A phenylalanine on a surface loop stood out at this site on HndB, an NADP-reducing hydrogenase subunit from a Prolixibacteraceae bacterium. Both chains of the starting antibody Fv gathered around its ring. All structures here were computer models, and the effects on binding were predicted from them, not measured.

Target: MQVKVAMATCGIASGAKNVMDFFVRELPKRGIGAVVTQTGCMGYCFAEPTVEITIPGKDPIVFGYVDPAKADEIIERYIKQGELVDGIIPQNYNTITNTD

Starting antibody: VH: EVQLQESGPGLVKPSETLSLTCTVSGDSISNRLWNWIRQPPGRALEWMGYIAPGGNTGYSLSLRSRITISRDTSKNQYSLRLSSVTAADTAMYYCALFEISRLAMAYWGQGTTVTVSS VL: DIVLTQSPSSLSASVGDRVTITCRASESSSLSNHYLLHWFQQKPGKAPKLLIYLADILESGVPSRFSGSGSGTDFTLTISSLQPEDFATYYCQQLHRSTATFGQGTKLEIK

Numbering runs sequentially along each chain. The phenylalanine, target F46, was surrounded by heavy-chain L33, W47, Y50 and F98 and light-chain L95. Nearby, CDR-H3 covered target Y65 and I89, while CDR-L1 lay against target Y44.

## Mutant 1: light-chain S32->K

Light-chain S32, in CDR-L1, only grazed target P90 and N92. Lysine was predicted to be neutral relative to the starting design and was not kept. The longer side chain found no steady partner.

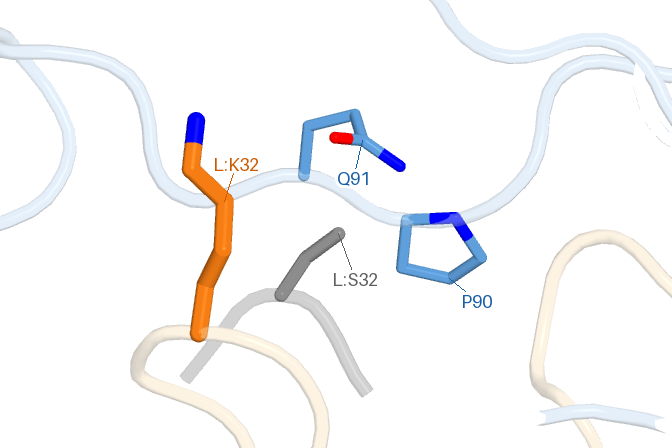
Light-chain S32->K near target P90 and Q91, with the old side chain gray, the new one orange and the target's residues blue. Here and below, any dashes link polar atoms that lie close in one sampled model; the text counts only contacts that most of the models share.

## Mutant 2: light-chain H34->Q

Light-chain H34 rested against target P90, Q91 and N92 and hydrogen-bonded to the Q91 backbone. With glutamine, predicted affinity was about the same, so histidine stayed. Glutamine retained only the packing on Q91 and N92, suggesting that the hydrogen bond contributed little here.

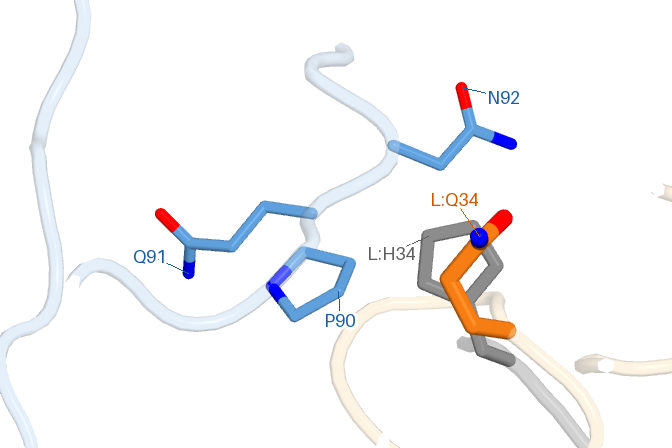
Light-chain H34->Q beside target P90, Q91 and N92.

## Mutant 3: heavy-chain I100->R, light-chain L36->F and A100->I

Heavy-chain I100, in CDR-H3, covered a patch formed by target A47, G64, Y65, G87 and I89. Light-chain L36 touched target Y44, and light-chain A100 brushed target F46.

This mutant was predicted to bind far worse and was dropped. Its pose was uncertain. Burying arginine's charge on a largely nonpolar patch could be costly, but either enlarged light-chain residue might also have caused crowding.

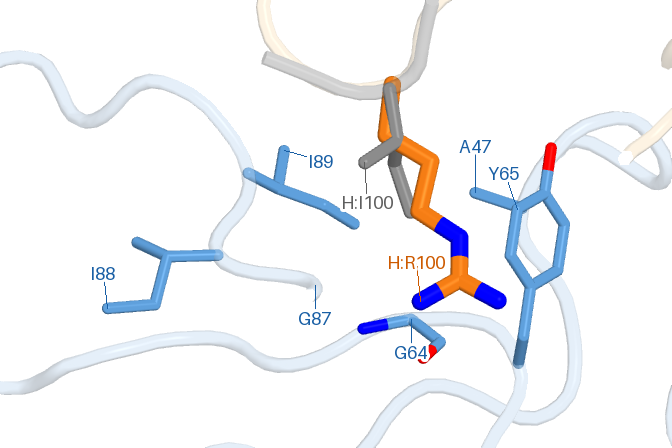
Heavy-chain I100->R, laid onto the earlier design's pose, with target A47, G64, Y65, G87, I88 and I89.

## Mutant 4: light-chain S98->N

Light-chain S98, in CDR-L3, leaned on target C45. The mutation was predicted to be neutral and was not carried forward. Asparagine made the same contact, so either small polar residue seemed adequate.

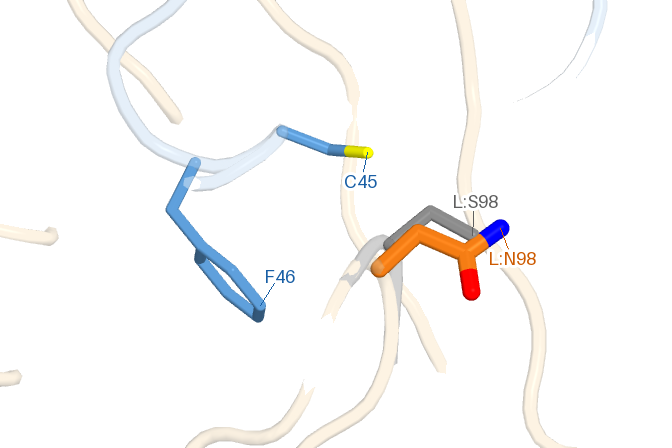
Light-chain S98->N next to target C45 and F46.

## Mutant 5: heavy-chain R32->N and R102->F, light-chain S30->V

Heavy-chain R32 formed a salt bridge with target D86, while heavy-chain R102 scarcely reached target P90. Light-chain S30 made a backbone hydrogen bond to target Y44.

The combination was expected to be a weaker binder than the starting design and was set aside. No reliable pose emerged. Losing the salt bridge was one plausible cause, although the three effects could not be separated.

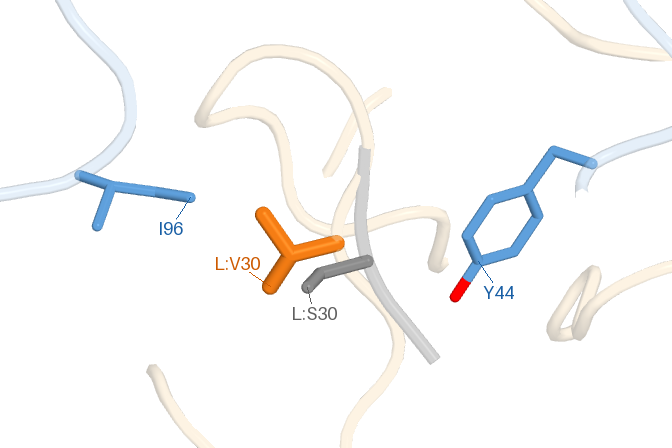
Light-chain S30->V with target Y44 and I96.

## Mutant 6: heavy-chain R32->T

This time the CDR-H1 arginine that paired with target D86 changed alone. Predicted affinity was lower, and arginine remained. The new contacts could not be determined, but threonine is short and uncharged, so the loss of the charge pair was a likely explanation.

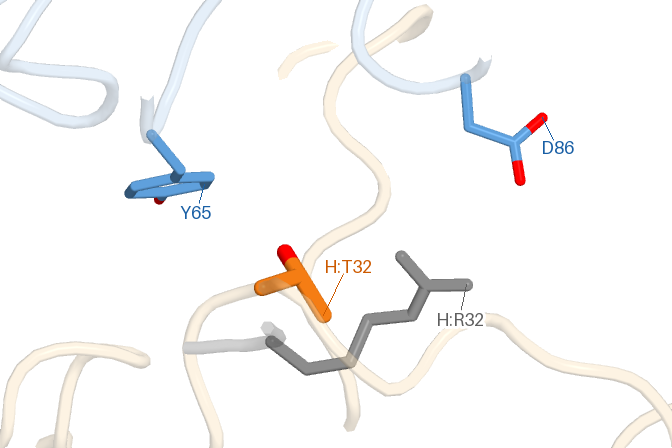
Heavy-chain R32->T near target Y65 and D86.

## Mutant 7: heavy-chain F98->L

Heavy-chain F98, in CDR-H3, pressed against target F46. The leucine version was predicted to bind more weakly and was discarded. It could not be placed with confidence. Leucine is hydrophobic too, but probably could not replace the broad face of an aromatic ring.

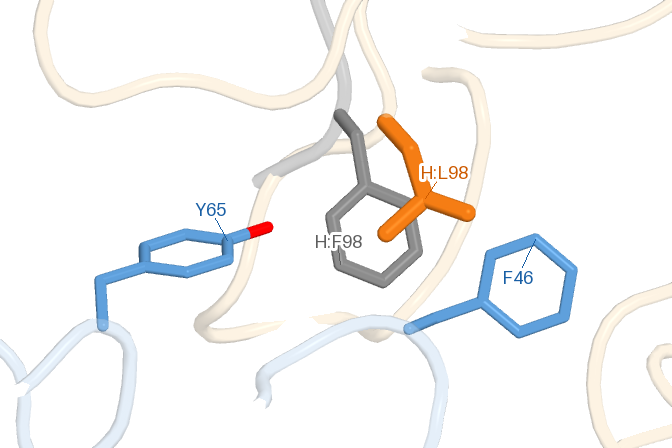
Heavy-chain F98->L beside target F46 and Y65.

## Mutant 8: heavy-chain I100->L, light-chain L31->T and S32->K

Heavy-chain I100 occupied the patch around target Y65. Light-chain L31 touched target M42, Y44 and I89, and light-chain S32 skimmed target P90 and N92. Together, the mutations were predicted to be beneficial, and this became the best design so far.

Heavy-chain L100 kept isoleucine's partners, light-chain T31 retained only target Y44, and light-chain K32 formed a salt bridge with target E52. Heavy-chain L103 also reached target Y44. Lysine alone had made no predicted difference, so the gain probably required at least one of the other mutations.

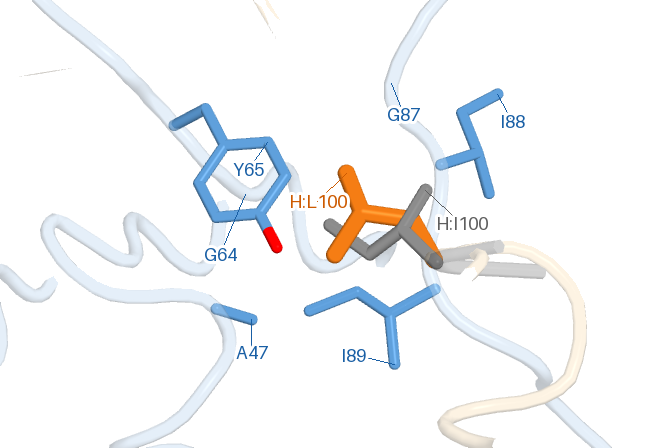
Heavy-chain I100->L among target A47, G64, Y65, G87, I88 and I89.

## Mutant 9: heavy-chain L33->E, light-chain T31->I and K32->Y

Heavy-chain L33 lay against target F46 and Y65, light-chain T31 touched target Y44, and light-chain K32 paired with target E52. The mutant was predicted to bind worse than mutant 8 and went no further.

Its geometry was unresolved. A carboxylate beside two aromatic rings may have been unfavorable, though the light-chain mutations, which added bulk and removed a charge, could also have contributed.

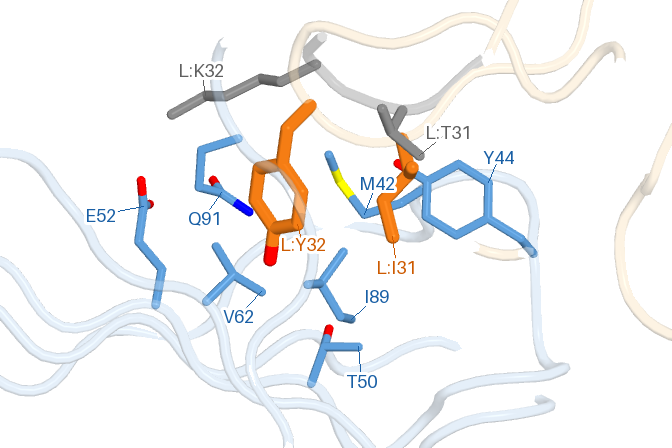
Light-chain K32->Y and T31->I, with target residues including M42, Y44, E52 and I89.

## Mutant 10: heavy-chain M105->F

Heavy-chain M105, in CDR-H3, made only glancing contact with target F46. Predicted affinity was much lower with phenylalanine, so methionine stayed. There was no trustworthy pose to inspect, but a rigid ring may not have fitted where a flexible chain had.

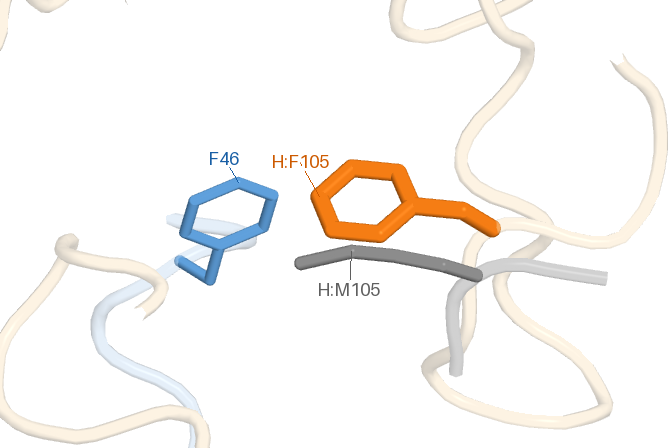
Heavy-chain M105->F near target F46.

## Mutant 11: heavy-chain E99->T

Heavy-chain E99, also in CDR-H3, had no steady contact with the target. The threonine mutant was predicted to bind more tightly and replaced mutant 8 as the best design so far.

Threonine had no steady partner either, but other contacts shifted. Target Y93 gained a backbone hydrogen bond from heavy-chain S101 and packing from light-chain Y53 and L54, while heavy-chain L103 and light-chain L54 left target P90. The benefit was probably indirect, through a change in loop shape or the removal of a negative charge.

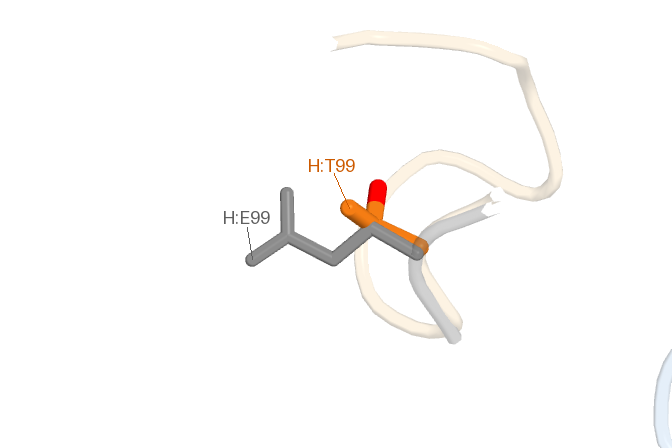
Heavy-chain E99->T, with no target residue close enough to be drawn.

## Mutant 12: light-chain T31->L

Light-chain T31, which touched target Y44, reverted to leucine. This was predicted to be deleterious relative to mutant 11, and threonine was retained.

Leucine still met Y44, and some contacts formed elsewhere, but heavy-chain L103 lost target Y44 and light-chain N33 lost its hydrogen bond to target Q91. The smaller threonine may have left its neighbors more room.

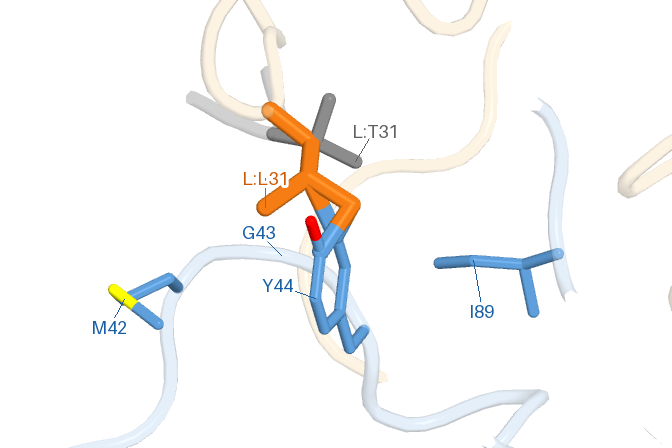
Light-chain T31->L with target M42, G43, Y44 and I89.

## Mutant 13: heavy-chain L100->I

Heavy-chain L100, covering target A47, G64, Y65, G87 and I89, returned to isoleucine. The result was expected to be a far weaker binder, so leucine stayed.

Isoleucine touched the same residues, so its own contacts did not explain the gap. Elsewhere, heavy-chain S101 and light-chain H34 lost target Y93, and packing returned to target P90. Isoleucine branches closer to the backbone, which may have favored a different CDR-H3 shape.

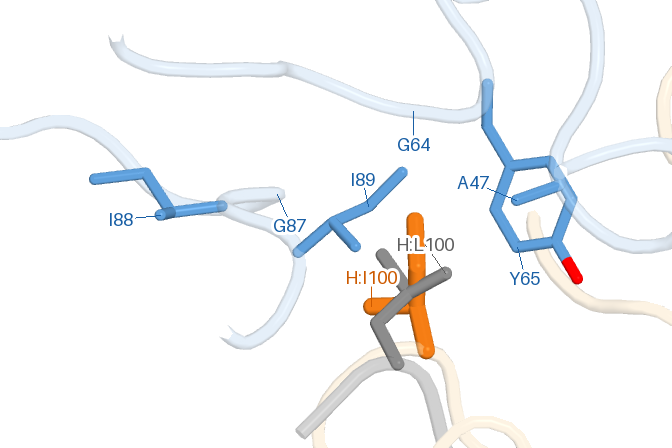
Heavy-chain L100->I against target A47, G64, Y65, G87, I88 and I89.

## Mutant 14: light-chain I57->N

Light-chain I57, in CDR-L2, rested on target Y93. With asparagine the antibody was predicted to bind better, making it the best design so far.

Asparagine kept that contact, while the salt bridge between light-chain K32 and target E52 disappeared. The contacts offered no clear reason for the gain, though a polar residue might suit a partly exposed position.

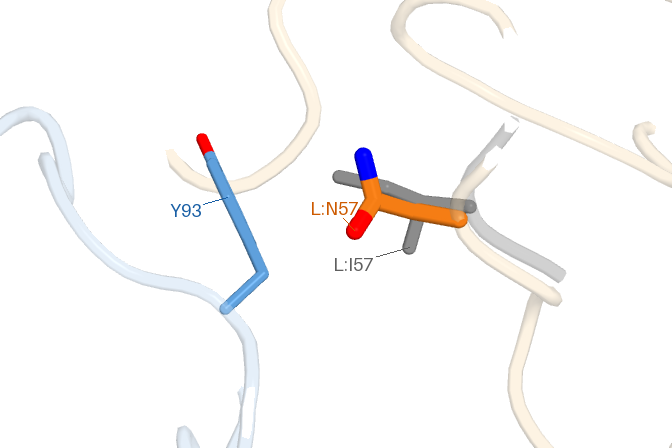
Light-chain I57->N beside target Y93.

## Mutant 15: light-chain H34->Q

Light-chain H34 now lay against target Q91 and Y93. Glutamine gave a lower predicted affinity than mutant 14 and was not kept.

It held on to Y93 but lost Q91, and heavy-chain L33 slipped off target Y65. The same mutation had been predicted to be neutral earlier, suggesting that histidine mattered more once its surroundings had changed.

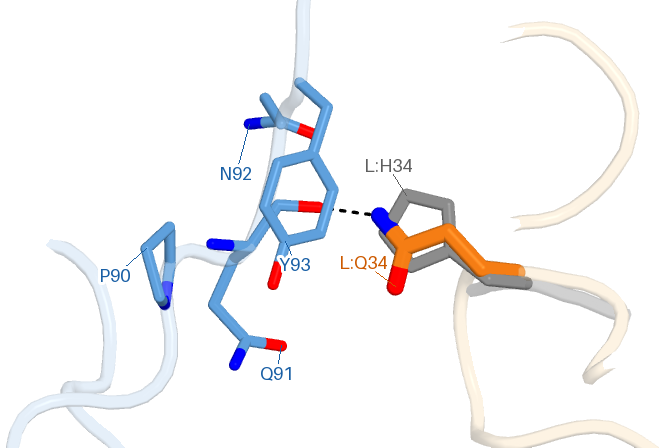
Light-chain H34->Q with target P90, Q91, N92 and Y93.

## What this target wants

Mutant 14 was the best design overall, predicted to bind far better than the start, with moderate confidence in its modelled interface. It carried heavy-chain E99->T and I100->L, and light-chain L31->T, S32->K and I57->N.

Final antibody: VH: EVQLQESGPGLVKPSETLSLTCTVSGDSISNRLWNWIRQPPGRALEWMGYIAPGGNTGYSLSLRSRITISRDTSKNQYSLRLSSVTAADTAMYYCALFTLSRLAMAYWGQGTTVTVSS VL: DIVLTQSPSSLSASVGDRVTITCRASESSSTKNHYLLHWFQQKPGKAPKLLIYLADNLESGVPSRFSGSGSGTDFTLTISSLQPEDFATYYCQQLHRSTATFGQGTKLEIK

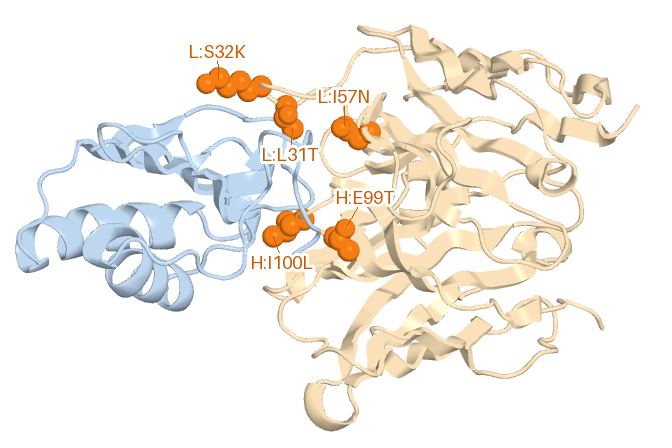
The whole final complex, with the target pale blue, the antibody pale orange and side chains that differ from the start as orange spheres.

The predictions favored a hydrophobic, largely aromatic cradle for target F46, built from heavy-chain L33, W47, Y50 and F98 and light-chain L95. They preferred leucine over isoleucine at heavy-chain 100, on the patch around target Y65 and I89, and arginine at heavy-chain 32, opposite target D86.

Smaller polar residues were favored at light-chain 31, beside target Y44, and at heavy-chain 99. In the final model heavy-chain T99 touched target D100, which a glutamate might repel. Target Y93 was best served by light-chain H34, Y53, L54 and a polar N57, whereas the salt bridge to target E52 appeared dispensable.

The predictions argued against shrinking heavy-chain F98, putting a ring at heavy-chain 105 or removing the charge at heavy-chain 32. Charges at heavy-chain 33 and 100 also looked risky, although they were tried only alongside other mutations.